Single-residue changes in a nanobody against a Haladaptatus RCK N-terminal domain-containing protein

Target, the Haladaptatus protein (possibly one domain of it): MSQPWKDTINDARQTGNPDTCIIGGDYVGHEIANRLVNKGVSVALVDTMPPSDPPPELTVHCGASLGLTELRRVNIHEGTTILSVCPEDGVNLLMAQLARTQFGVDRVIARVNDPRRVTAFKDLNIETVDAAAALGRLITERW

Starting nanobody: EVQLVESGGGVVQPGGSLRLSCVASRISISTIFFAWYRQTPGNQRDWLATILDSGTAFYADSVKGRFTVSRDNAKNTVYLQMNSLRPEDTALYYCRDFDDDYWGQGTLVTVSS

Co-folded model of the target and the binder:
């Protein structure tokens, strides 16, 4: 069940342009947001599952889906770094291209969940994090 | 082995239309992302469009509004519909299997007045 009461709760009152916009990722997105906020980064988070108790410094935008309408509410500008971190590679690729073409964003870092796709993302000049390699390394360090 | 075969290229006048096909063999395309690229002599391959397994598509600015990518999973085929063609669209056109990093051999499109 969606939580529609959060769709617009802070949009009209938000000001400023974020240094970083995090797109999706559920708990992964929440973790990144908390880490960057603790470093003093101005962060906006766009997700369909927002954190239940966000730090007051975090700007949260909740939508029923991830798309251009939701991104337009965030005040993204060409200097904003986009972190597209969904579990779906297609969504991450779509968000990266929307950020570039609609907002002129210079820097996008995308989570890539299927490692076979990393080369193709890089060929489109998208910085990547290979999720399988990263998680595999961390788990085996505890072995 | 996986094969991608492009077809549908040819000679067309400015303002004309062509439909390119990319037929895949030895794989099901139902879960695969595909992209179209083109190459002119002396240049690197330029990305034109991507189509996700869901059917969602997105385009380079140079072709947005003129080109449409689509897929027919039952025919194991990806299409590029090219409308309002210009002389600068003259190129060798390639499809790319995004997941397995395979390329076709290309099909030539010539737009001449």
């Amino acid at each position: 069940m969606s939580q529609p009461w959060k769709d617009t709760i802070n949009d009209a009152r938000q000001t400023g342009n974020p240094d970083t916009c995090i797109i999706g990722g559920d708990y992964v997105g929440h973790e990144i947001a908390n880490r960057l906020v603790n470093k003093g980064v101005s962060v906006a988070l766009v997700d369909t599952m927002p954190p239940s108790d966000p730090p007051p410094e975090l700007t949260v935008h909740c939508g029923a889906s991830l798309g251009l309408t939701e991104l337009r509410r965030v005040n993204i500008h060409e200097g904003t770094t986009i972190l597209s971190v969904c579990p779906e590679d297609g969504v991450n690729l779509l968000m990266a291209q929307l950020a570039r073409t609609q907002f002129g964003v210079d820097r996008v870092i995308a989570r890539v969940n299927d490692p076979r796709r990393v080369t193709a993302f890089k060929d489109l000049n998208i910085e990547t994090v290979d999720a399988a390699a990263a998680l595999g390394r961390l788990i085996t360090e505890r072995w | 082995e996986v094969q991608l075969v492009e077809s549908g290229g040819g000679v067309v006048q400015p303002g004309g239309s062509l439909r390119l096909s990319c037929v895949a063999s030895r794989i099901s395309i139902s879960t695969i992302f595909f992209a179209w690229y083109r190459q002119t002599p002396g240049n690197q391959r330029d990305w034109l469009a991507t189509i996700l397994d869901s059917g969602t598509a997105f385009y380079a600015d140079s072709v947005k509004g003129r080109f449409t990518v689509s897929r027919d999973n039952a025919k194991n085929t990806v299409y590029l519909q090219m409308n309002s063609l210009r002389p600068e669209d003259t190129a060798l056109y390639y499809c790319r299997d995004f997941d397995d990093d395979y390329w076709g051999q290309g099909t030539l499109v010539t737009v001449s007045s």

Residues are numbered sequentially along each chain, not by an antibody scheme. All structures and binding effects here are computed, and none is measured.

The site is a helical surface where target G90, L93, L94, A120, F121 and L124 lie among polar and charged residues, including D89, Q97, R116, R117, T119 and D123. The starting binder covers the nonpolar part with F33, W47, L52, F58 and F98, while its R96, D99 and D100 form salt bridges. Each candidate is compared with the parent, the best design so far.

Candidate 1. All told, the R96I variant is predicted to bind the target far more weakly. In the parent, CDR3 residue R96 rests against target A120 and forms a salt bridge with D123. Isoleucine offers neither the charge nor the reach, which may explain why no reliable pose emerges. R96 stays.

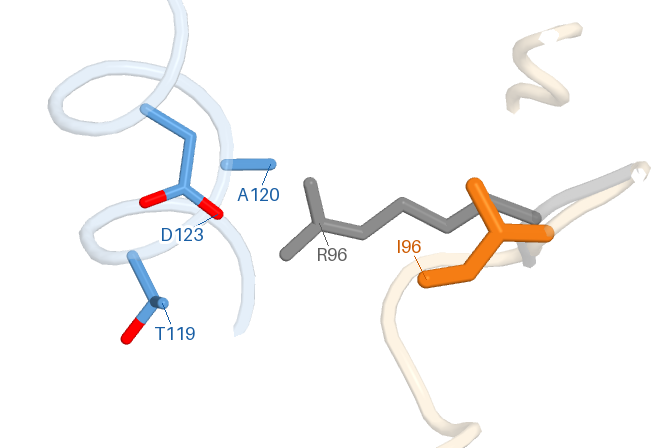
R96I overlaid on the parent's pose, with the old side chain gray, the new one orange, and target T119, A120 and D123 blue. Dashes in these pictures mark polar contacts in a single prediction; some don't hold up in repeat predictions, and the text doesn't count them.

Candidate 2. When F98D is introduced into the parent, predicted binding holds steady. F98 in CDR3 contacts target L93, A120, F121 and L124, whereas aspartate only grazes R116 and A120. Binder R96 loses its salt bridge, but framework residues Y37 and W47 now engage target D123, perhaps in compensation. The change is not kept.

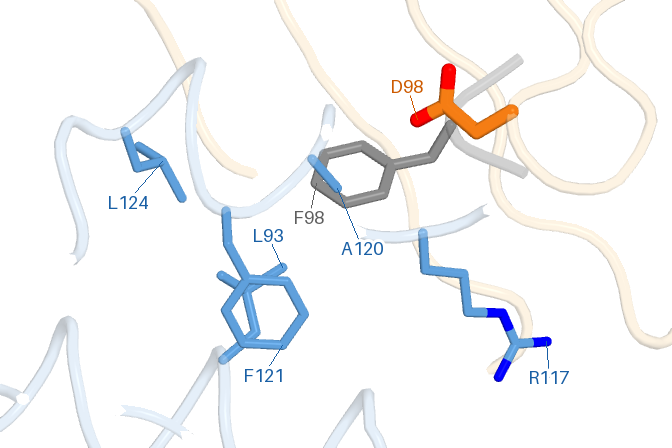
F98D with target L93, R117, A120, F121 and L124.

Candidate 3. With L52K applied, binding is expected to be greatly reduced. L52 in CDR2 sits against target G90, and the lysine variant cannot be placed with confidence. A charged side chain is probably a poor match for this spot near target L93 and L94. Leucine is retained.

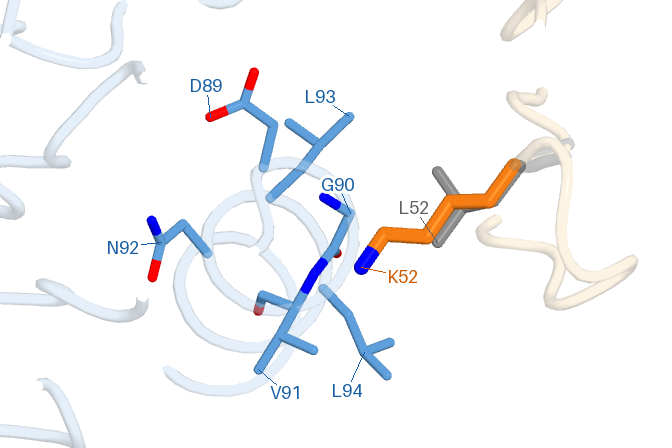
L52K overlaid on the parent's pose, beside target residues D89 through L94.

Candidate 4. For the modelled complex, D53S is a strongly affinity-reducing change. D53 in CDR2 has no consistent contact with the target, yet the serine variant lacks a dependable pose. The contacts do not explain this result, and the parent stands.

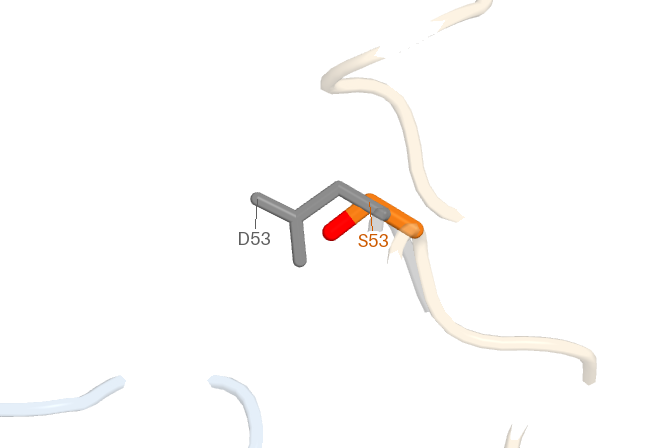
D53S, with no target residue close enough to draw.

Candidate 5. The R96K change seems to hurt predicted binding badly. Lysine keeps the positive charge but yields no well-defined complex. Together with R96I, this suggests that arginine's length or its flat, hydrogen-bonding tip matters beside target A120 and D123. R96 again stays.

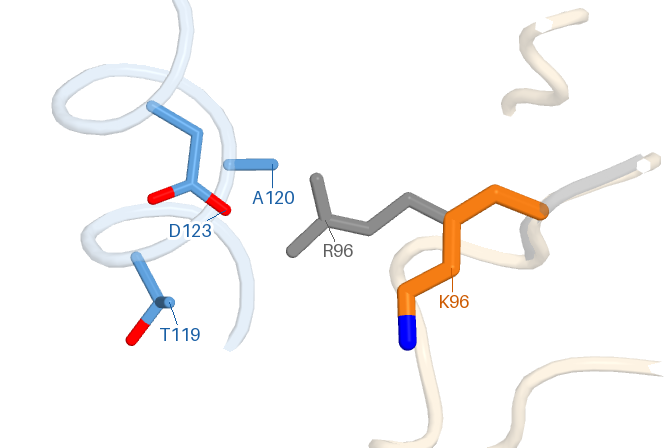
R96K overlaid on the parent's pose, near target T119, A120 and D123.

Candidate 6. Overall, the F58Y variant is computed to bind much more weakly. F58 in CDR2 lies against target L93, L94 and Q97, and with tyrosine the binder's placement becomes uncertain. The added hydroxyl may be hard to accommodate on this largely nonpolar patch. The change is dropped.

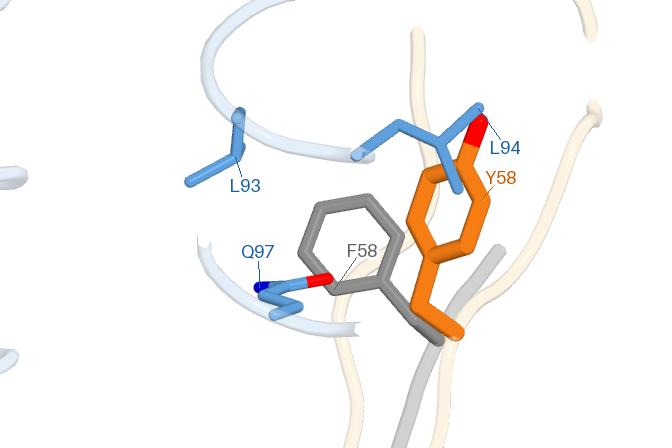
F58Y with target L93, L94 and Q97.

Candidate 7. When F98W is introduced, predicted binding declines sharply. No trustworthy pose replaces the one in which binder F98 meets target L93, A120, F121 and L124. Since the smaller aspartate is tolerated, the bulk of the double ring is a plausible cause. The parent is unchanged.

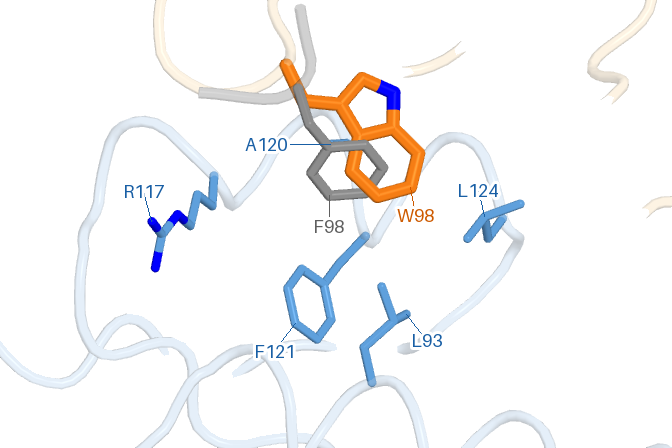
F98W with target L93, R117, A120, F121 and L124.

Candidate 8. With A57T applied, binding is predicted to be enhanced. Neither residue at this CDR2 position makes steady contact with the target, but the pose shifts. Binder Y37 gains a hydrogen bond to target D123, and both Y37 and W47 now press against that residue. Binder R96 leaves target A120 and D123, and binder F98 leaves target L93. The benefit appears indirect, and this candidate becomes the parent.

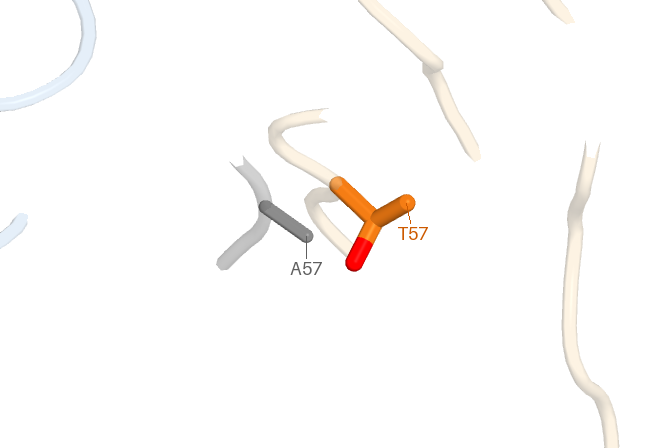
A57T, with no target residue near enough to show.

Candidate 9. For the binder in its computed complex, T31V is a strongly affinity-reducing change. In the new parent, CDR1 residue T31 makes a backbone hydrogen bond with target R117, which valine merely brushes. The two side chains are similar in size, so the threonine hydroxyl may help position the loop. T31 is retained.

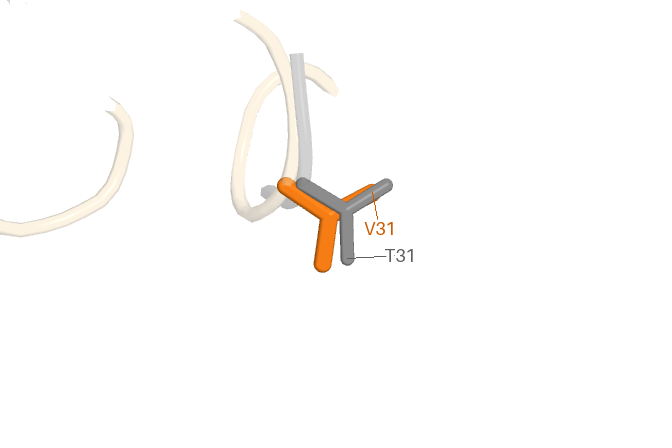
T31V, shown without target residues.

Candidate 10. The D99W change seems, in the prediction, to hurt severely. Binder D99, although close to the like-charged target D114, forms a salt bridge with R117 and a backbone hydrogen bond with R116. Tryptophan instead spreads over target D89, L93, R117, A120 and F121. The pose shifts, and binder T31 and F33 lose their hold on R117. The added packing apparently cannot replace these interactions, and D99 stays.

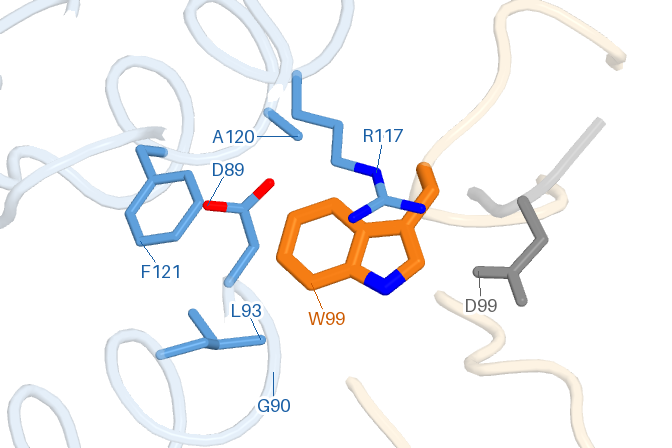
D99W, with the parent overlaid on the new pose, among target D89, G90, L93, R117, A120 and F121.

Candidate 11. All told, the F98Y variant is predicted to bind far more strongly. Since A57T, binder F98 has rested on target T119 and A120. Tyrosine preserves both contacts and adds a hydrogen bond to target D123, the likely source of the gain. Its hydroxyl is well suited to a carboxylate partner. The parent now carries A57T/F98Y.

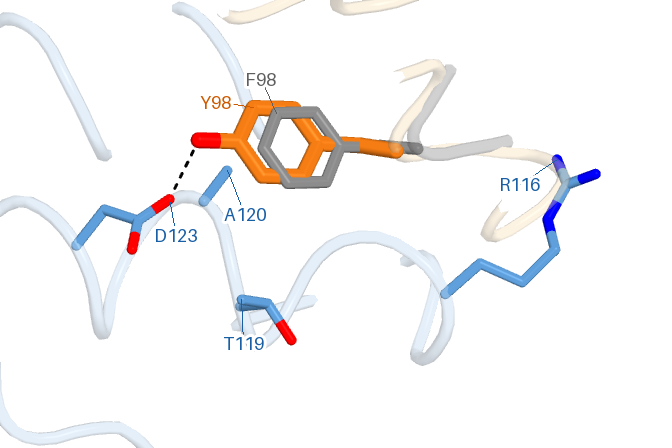
F98Y with target R116, T119, A120 and D123.

Candidate 12. When D100E is introduced into the parent, modelled binding stays about level. D100 in CDR3 scarcely reaches target R116, while the longer glutamate forms a salt bridge with it. The cost of desolvating and ordering the pair may cancel that attraction. The change is not adopted.

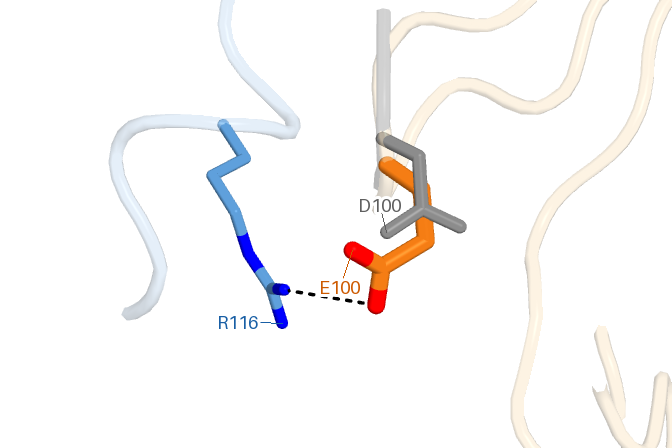
D100E with target R116.

Candidate 13. With Y98H applied, binding is expected to be reduced. Histidine still lies against target T119 and A120, but its hydrogen bond goes to T119 rather than D123. Binder R96 also gains a hydrogen bond to T119, and binder D100 a salt bridge to target R116. These seem not to make up for tyrosine's reach to D123, and Y98 remains.

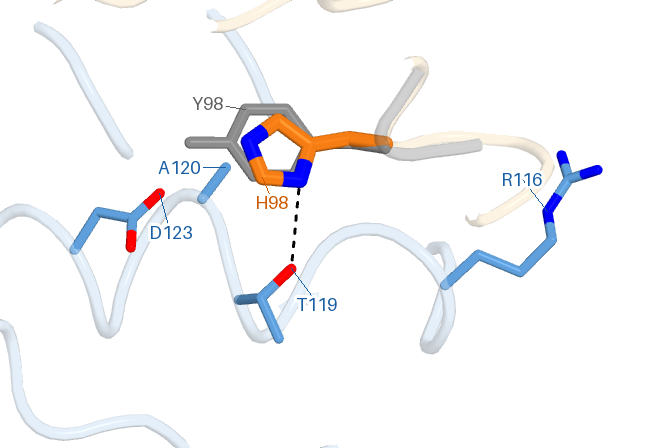
Y98H with target R116, T119, A120 and D123.

Candidate 14. For the modelled complex, F58S is a change that greatly lowers affinity. Binder F58 now covers target L93, L94, Q97 and L124. Serine hydrogen-bonds to Q97 and still meets L124, but gives up the other two leucines. Together with F58Y, this points to a preference for a large, wholly nonpolar side chain. F58 stays.

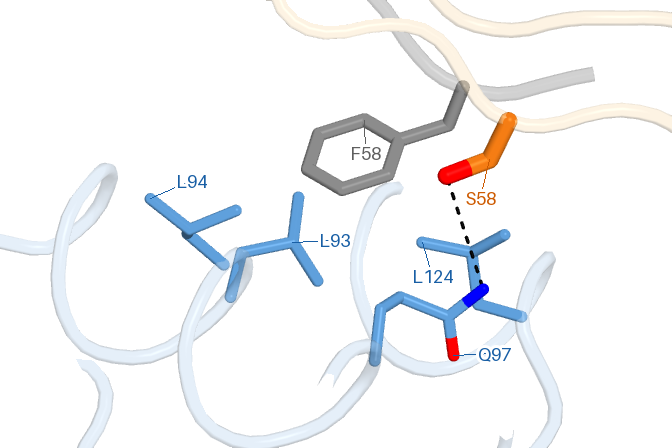
F58S with target L93, L94, Q97 and L124.

Candidate 15. The F33W change seems to help predicted binding. F33 in CDR1 touches target D89 and R117, and tryptophan extends this footprint to G90, L93, A120 and F121. Binder D99 also settles against target R116 and no longer lies close to D114. Fuller coverage of the nonpolar surface, with the R117 interactions intact, probably accounts for the gain. The change is carried forward.

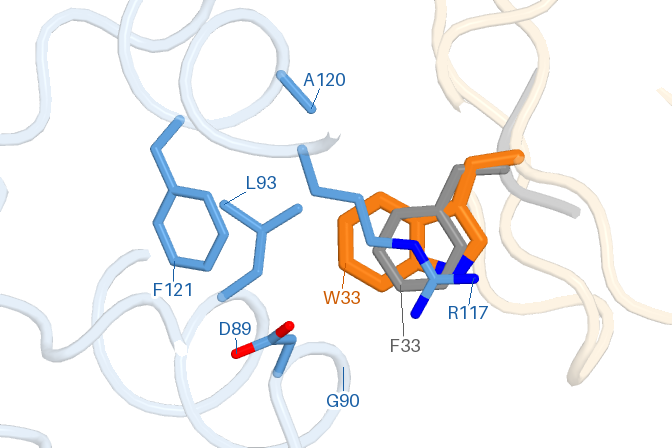
F33W with target D89, G90, L93, R117, A120 and F121.

Candidate 16. On balance, the D99E variant is computed to bind about as well as the parent. Glutamate keeps the salt bridge to target R117 and lies against both R116 and R117, although the backbone hydrogen bonds made by binder positions 99 and 31 are lost. Set beside D99W, this suggests that negative charge matters more here than exact length. The parent is retained.

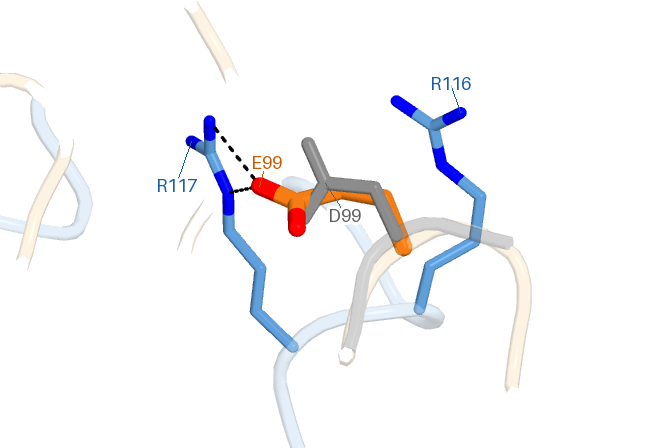
D99E with target R116 and R117.

The best design is F33W/A57T/F98Y, which has a confidently modelled interface and is predicted to bind far better than the starting nanobody.

Final sequence: EVQLVESGGGVVQPGGSLRLSCVASRISISTIWFAWYRQTPGNQRDWLATILDSGTTFYADSVKGRFTVSRDNAKNTVYLQMNSLRPEDTALYYCRDYDDDYWGQGTLVTVSS

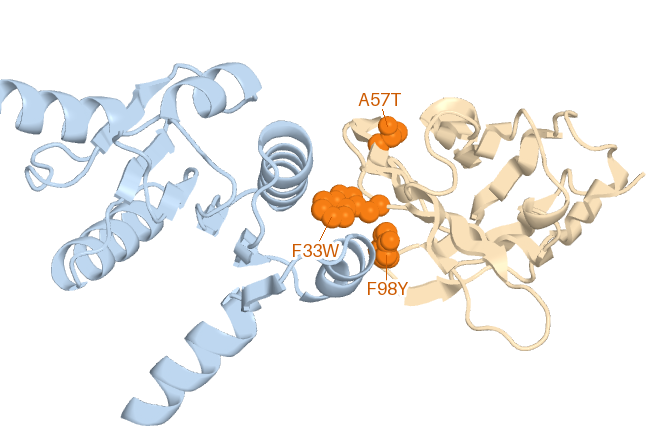
The final complex, with the target pale blue, the binder pale orange and the changed side chains W33, T57 and Y98 as orange spheres.

The predictions favor a binder that covers this target's nonpolar surface with aromatic rings and pairs with the charges beside it. Binder position 33 favors tryptophan, which reaches target L93, A120 and F121, and position 58 favors phenylalanine against the leucines, with binder L52 nearby on target G90. Position 98 favors tyrosine, which joins framework Y37 and W47 around target D123. An acidic residue at binder position 99 pairs with target R117, and either aspartate or glutamate serves there and at position 100. Threonine is preferred at 31 and 57, aspartate at 53 and arginine at 96, although 53 and 57 make no steady contact.

The changes to avoid, each judged only in the parent where it is tried, are valine at binder position 31, lysine at 52, serine at 53, tyrosine or serine at 58, isoleucine or lysine at 96, tryptophan at 98 or 99, and histidine in place of Y98. An added contact does not by itself improve predicted binding: a larger ring or a new hydroxyl is favored where it finds a partner while preserving the interactions already in place.